Client: The target is a Cro/CI family transcriptional regulator from Burkholderiaceae. Its mostly helical site sets greasy side chains beside charged ones, so a binder has to cover the former while accommodating the latter. I am starting from an 84-residue minibinder.

The target sequence is MEKNLSYDALIRAIEICRTQALLAAACGKKQPHVQKWLNSPKGVPGEYCPLIEAATGGLVTCEELRPDLARNWAILRSSAEKSHATPEFAGA

The starting binder is SYDEDLRNIVKDNIKILERFLRTGVRPTPAVENVIRDQARVAIEYARRQGASRRDIRALERLAADPGSVRNMRRALRVAKRLTA

In silico complex, binder last:
Amino acid sequence: MEKNLSYDALIRAIEICRTQALLAAACGKKQPHVQKWLNSPKGVPGEYCPLIEAATGGLVTCEELRPDLARNWAILRSSAEKSHATPEFAGA
Amino acid sequence: SYDEDLRNIVKDNIKILERFLRTGVRPTPAVENVIRDQARVAIEYARRQGASRRDIRALERLAADPGSVRNMRRALRVAKRLTA
């Protein structure tokens, strides 16, 4: 079977988390689901990409896992940046 | 469209919240950050859709305390209405 678009990034995520089971647990899933994602034509479902990124400490990104969803990632990044960019004080 | 993209992200958030509520597994701090960021997208979507102040406050509470089961349940009900 051909590798899906997530395959190489997902292999790296598994290596960082040590096992498929540990990566799955970080996503609220069980090990067979991670194996399904490796074999799935569409790769990792979009809803799990942020959880995988979090589990790898940012070393494997949503953009690497699902590059076809780049607009979704841009929106998510933009919303996060607004909250991180707001100062505790409004200045004068 | 941008609104459709926001709606799809809210639908992803719904799936994540349902999973944690169904299993009773507590989110880790890293997962709480994910829930918070997605809740902020849901707030933006709710505002663009003209949601009530009460509904927006429910989403804001989740963003402020994403590990709270009560906040997850309230936000989930709002998010489902917004994306129905």

Consultant: The structures here are computed, not measured, so every effect on binding is a prediction. The binder meets the site with its first two helices, and each variant is compared with the working design, the best one so far.

Client: Is Asp37→Asn, in the second helix, a favourable change?

Consultant: Yes, it is predicted to be favourable, and it enters the working design. Aspartate only grazes the target's Leu76 and Ala80, whereas asparagine rests against Ala80. A neutral amide of similar size is probably easier to place beside these nonpolar residues than a charge.

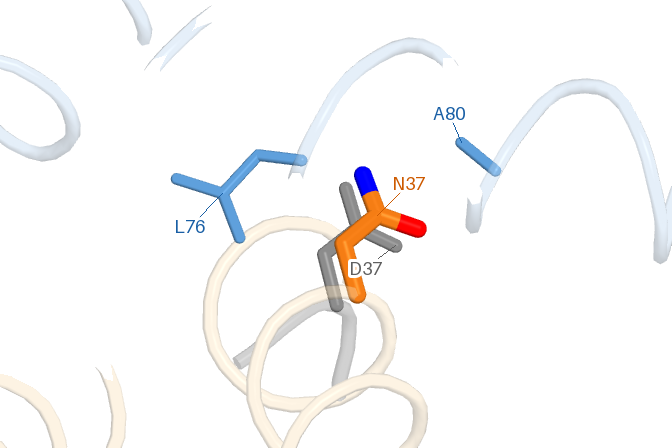
Asp37→Asn beside target Leu76 and Ala80, with the old side chain gray, the new one orange and target residues blue. Each close-up shows one of several predicted models, with close polar atoms joined by dashes; a bond that most other predictions lack is treated as absent in the text.

Client: What does Ile9→His, in the first helix, do to the strength of the complex?

Consultant: It greatly weakens the modelled complex. Isoleucine lies against the target's Asn72, Ile75 and Leu76. With histidine no reliable binding arrangement emerges, so I can only infer that a polar ring fits this largely greasy patch poorly.

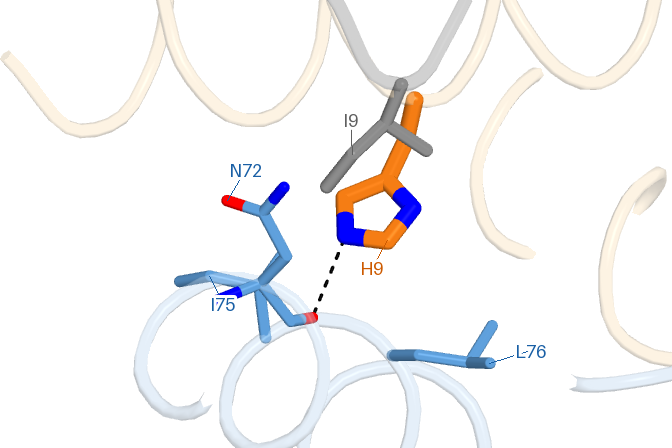
Ile9→His with target Asn72, Ile75 and Leu76.

Client: With Arg40→Gln, would the binder hold on more firmly?

Consultant: No, it is expected to hold about as firmly, so arginine stays. Both residues touch the target's Ser83 from the second helix, suggesting that this contact needs no charge.

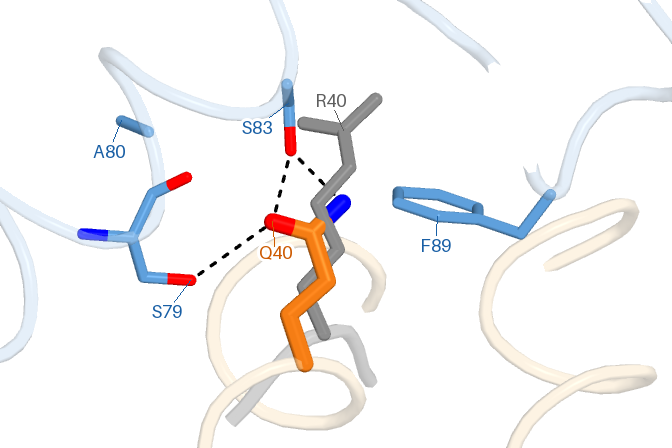
Arg40→Gln near target Ser79, Ala80, Ser83 and Phe89.

Client: How does Asn37→Arg alter recognition of the target?

Consultant: Predicted recognition worsens. Arginine keeps the contact with the target's Ala80 but brings a positive charge near its Arg77. Repulsion or extra length may outweigh a new salt bridge between binder Glu44 and target Lys82.

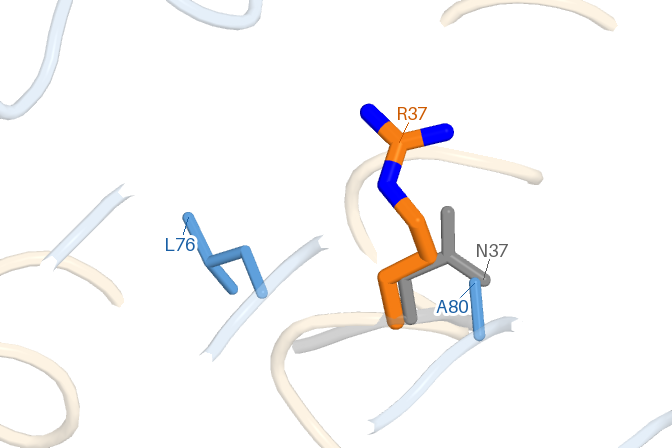
Asn37→Arg beside target Leu76 and Ala80.

Client: Does Leu6→Tyr favour binding or disfavour it?

Consultant: The prediction strongly disfavours it. Leucine, in the first helix, leans on the target's Ile75, while tyrosine finds no lasting contact. The binder shifts, its Tyr2 leaving Ile75 and its Arg19 leaving target Gly28. The ring is probably too bulky here.

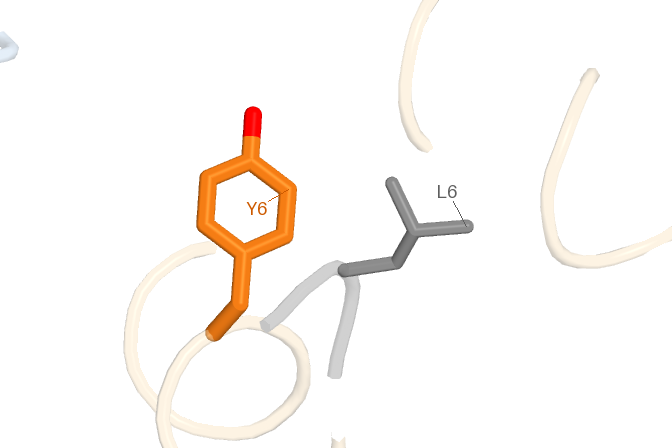
Leu6→Tyr, with the old binder laid onto the new pose and no target residue close enough to be drawn.

Client: Is Asp12→Glu an improvement over the working design?

Consultant: No, it is a large step backward in predicted binding. Both acids sit on the first helix against the target's Glu47, which shares their charge. Glutamate adds a hydrogen bond to that residue's backbone, but its longer reach may press the charges together.

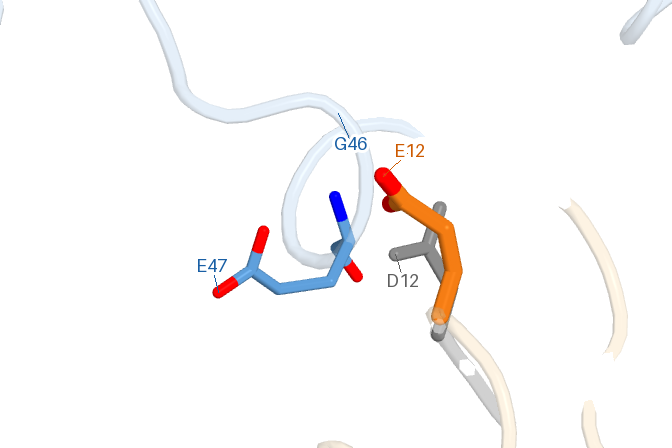
Asp12→Glu beside target Gly46 and Glu47.

Client: Is Asn37→Gln a favourable change?

Consultant: No, it is computed to be highly unfavourable. Both amides touch the target's Ala80, so the contacts don't explain the loss. With arginine also faring poorly, I suspect this position has little room for length.

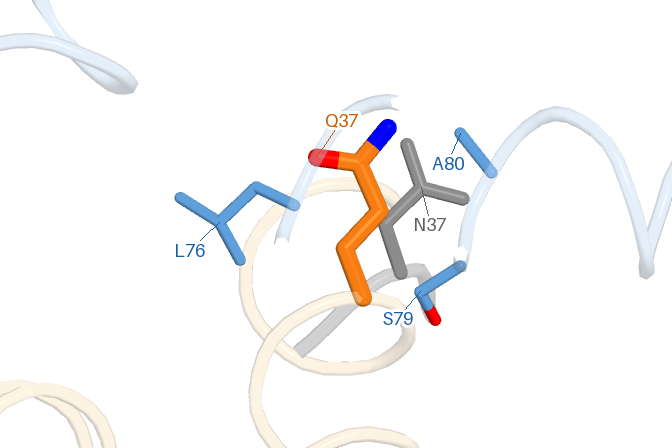
Asn37→Gln with target Leu76, Ser79 and Ala80.

Client: What does Ile9→Thr do to the strength of the complex?

Consultant: It sharply weakens predicted binding. Threonine gives up the target's Ile75 and Leu76 and only brushes Asn72, while binder Arg19 loses target Gly28. Threonine is branched like isoleucine but smaller and polar, so this position seems to need nonpolar bulk.

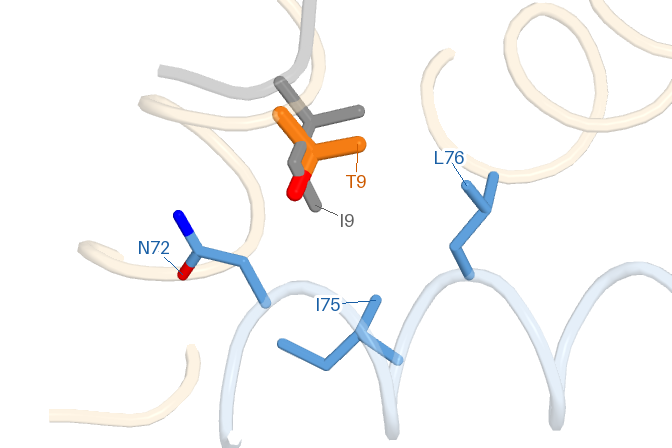
Ile9→Thr with target Asn72, Ile75 and Leu76.

Client: Would Ala30→Gln give a firmer hold?

Consultant: No, the modelled hold is about the same, and alanine stays. From the second helix it sits against the target's Ala54, which glutamine merely skims. That contact apparently matters little.

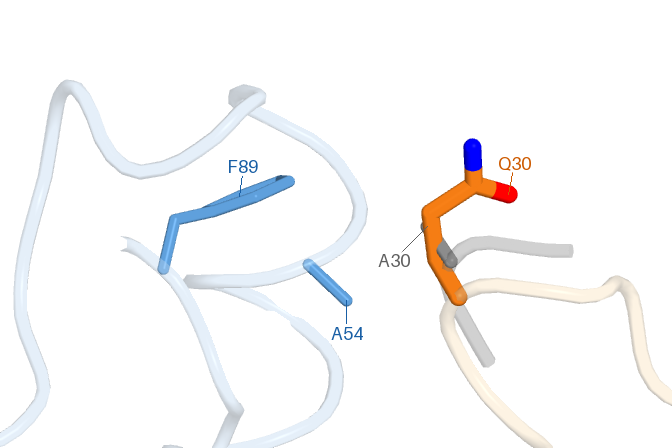
Ala30→Gln near target Ala54 and Phe89.

Client: How does Gln38→Phe alter recognition?

Consultant: Predicted recognition is essentially unchanged, so glutamine remains. It hardly reaches the target's Pro50 and Leu76 from the second helix, whereas the ring settles on both, and binder Ile16 gains contact with target Tyr48. The contacts don't explain why this brings no benefit.

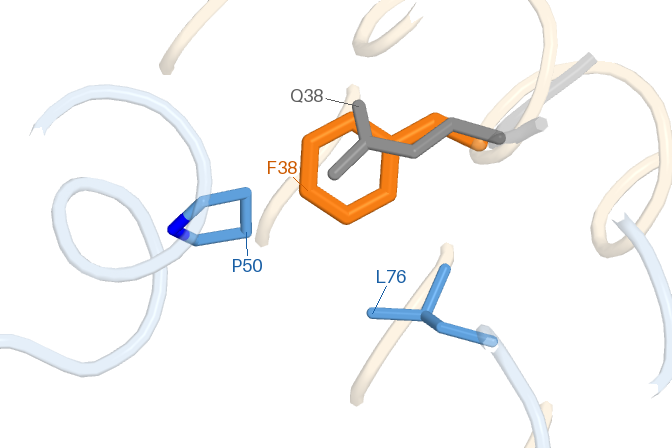
Gln38→Phe with target Pro50 and Leu76.

Client: Does Val41→Ile favour binding or disfavour it?

Consultant: Neither, the predictions suggest, so valine stays. This second-helix position trades the target's Ile75 for Leu76 and Ser79. Binder Ile16 gains target Tyr48, and binder Asn37 forms hydrogen bonds to Ser79 and the Leu76 backbone. However, binder Ile9 loses Leu76, and binder Lys15 loses its salt bridge to target Glu47. Gains and losses may cancel.

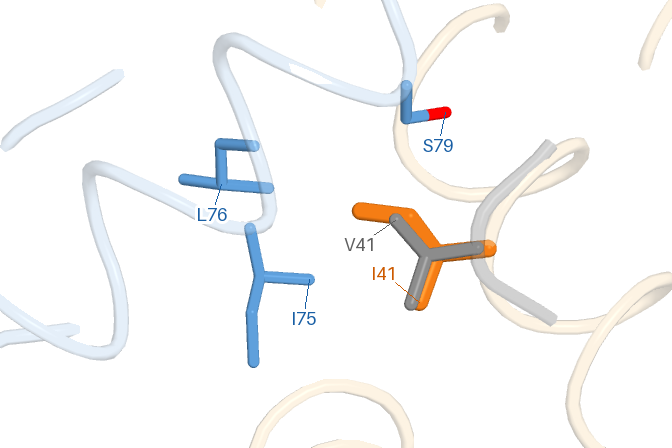
Val41→Ile with target Ile75, Leu76 and Ser79.

Client: Is Leu6→Val an improvement over the working design?

Consultant: No, it is predicted to be on par, and leucine is kept. Valine still touches the target's Ile75. Binder Ile16 and Asn37 make the same gains as in the previous variant, and binder Lys15 again loses its salt bridge. A smaller aliphatic residue seems to fit where tyrosine does not.

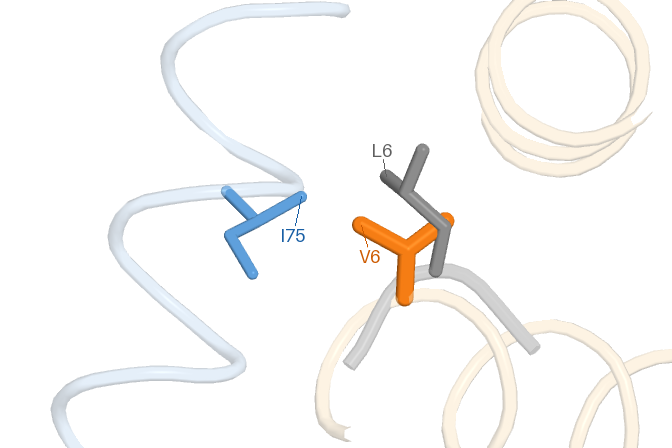
Leu6→Val beside target Ile75.

Client: Is Asp12→Met a favourable change?

Consultant: Yes, the prediction is favourable, and methionine joins the working design. It removes a negative charge beside the target's Glu47, keeps that contact and also reaches Gly46 and Trp73. Binder Asp5 gains packing against target Arg71 too. Since glutamate is also long yet fares badly, the benefit probably comes from having an uncharged, greasy chain.

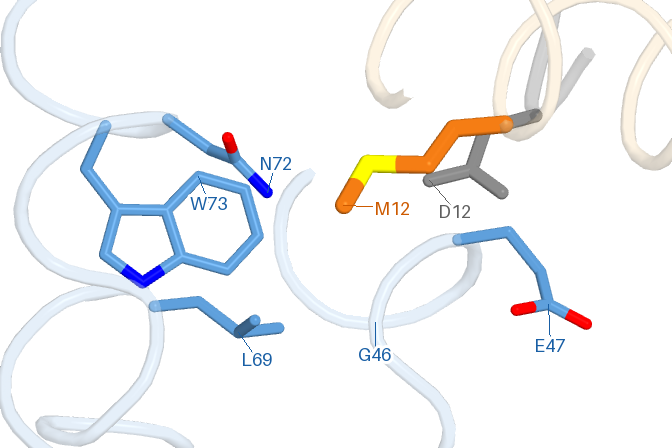
Asp12→Met among target Gly46, Glu47, Leu69, Asn72 and Trp73.

Client: What does Arg19→Ile do to the strength of the complex?

Consultant: It strengthens the modelled complex and is carried forward. Arginine, on the first helix, lies against the target's Gly28 and Lys29, putting two positive charges close together. Isoleucine instead meets target Tyr48, and binder Phe20 gains target Leu51. Less repulsion and better nonpolar packing could both contribute.

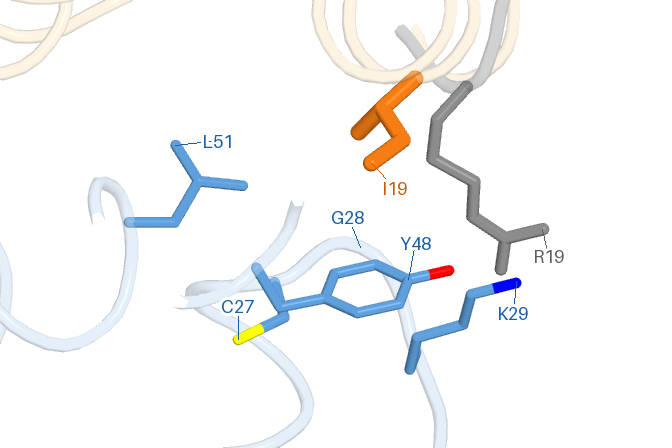
Arg19→Ile among target Cys27, Gly28, Lys29, Tyr48 and Leu51.

Client: With Ile19→Phe, would the binder hold on more firmly?

Consultant: No, it is expected to hold far less firmly. The ring lies on the target's Cys27 and Gly28 instead of Tyr48, and binder Ile16 loses target Leu51. Being hydrophobic is apparently not enough, and the shape has to fit too.

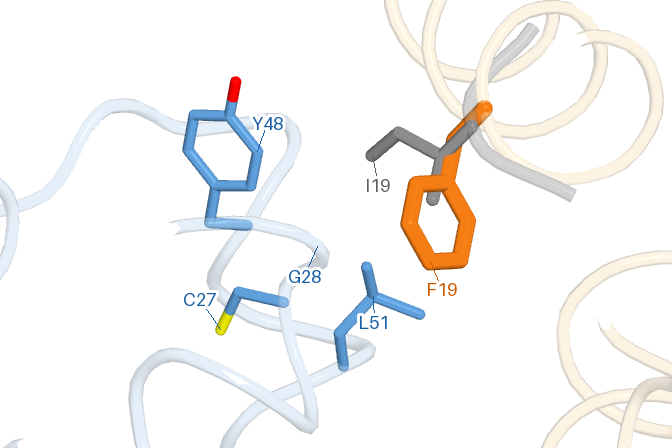
Ile19→Phe with target Cys27, Gly28, Tyr48 and Leu51.

Client: How does Lys15→Glu alter recognition?

Consultant: Computed recognition is about the same, so lysine stays. Both residues touch the target's Glu47 from the first helix, and glutamate brings a like charge close to it. Lysine makes no salt bridge in the working design, which may be why reversing the charge is tolerated.

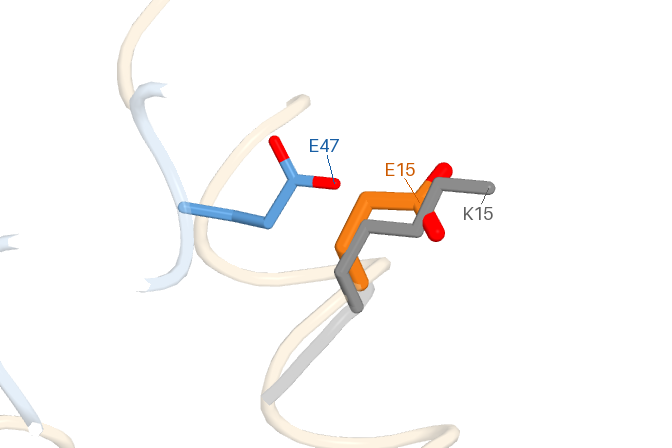
Lys15→Glu beside target Glu47.

Client: Does Asn37→Val favour binding or disfavour it?

Consultant: Neither, by prediction, and asparagine remains. Valine keeps the contact with the target's Ala80 and the backbone hydrogen bond to Ser79, and adds packing against Leu76 and Ser79. The amide seems dispensable if the side chain stays short and uncharged.

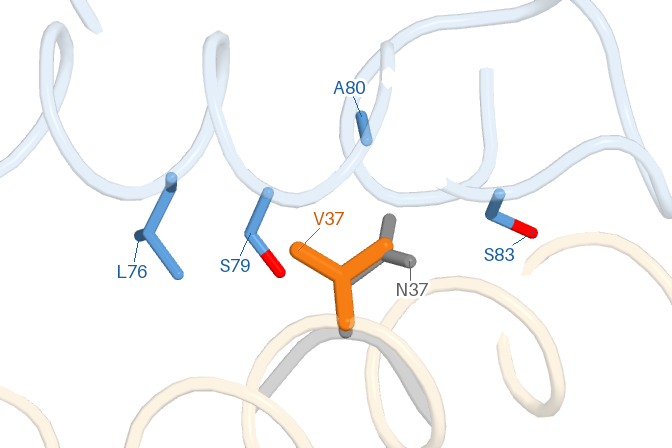
Asn37→Val with target Leu76, Ser79, Ala80 and Ser83.

Client: Which design comes out best overall?

Consultant: The one carrying Asp12→Met + Arg19→Ile + Asn in place of Asp37. It is predicted to bind far better than the start, and its interface is modelled with confidence.

Its sequence is SYDEDLRNIVKMNIKILEIFLRTGVRPTPAVENVIRNQARVAIEYARRQGASRRDIRALERLAADPGSVRNMRRALRVAKRLTA

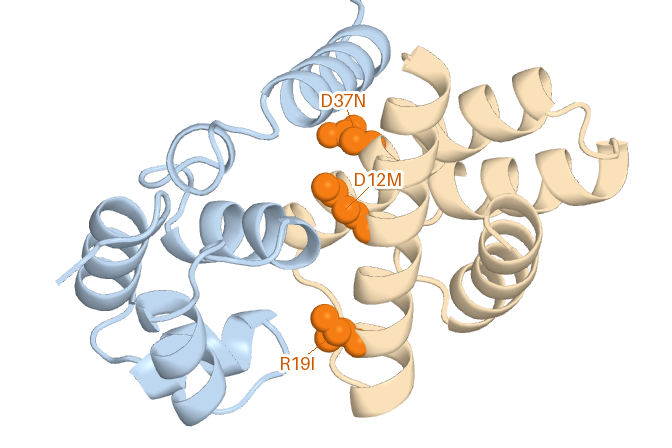
The whole final complex, with the target pale blue, the binder pale orange and the side chains that differ from the start as orange spheres.

Client: What does this target want from a binder?

Consultant: The predictions favour nonpolar cover over two patches. Binder Tyr2, Leu6, Ile9 and Val41 gather around the target's Ile75, flanked by a salt bridge from binder Asp5 to target Arg71. Binder Ile16, Ile19, Phe20, Val31 and Val34 cover the target's Tyr48, Pro50 and Leu51.

On the binder, they favour isoleucine at position 9, a modest aliphatic residue at 6, and a flexible, uncharged chain such as methionine at 12, reaching target Trp73. Position 19 suits a compact, branched hydrophobic residue, and 37 a short, neutral one beside target Ala80. Positions 15, 30, 38, 40 and 41 tolerate the replacements tried, without gain.

The predictions argue against polar residues at 9, acids at 12, aromatic rings at 6 or 19, arginine at 19, and long or charged side chains at 37.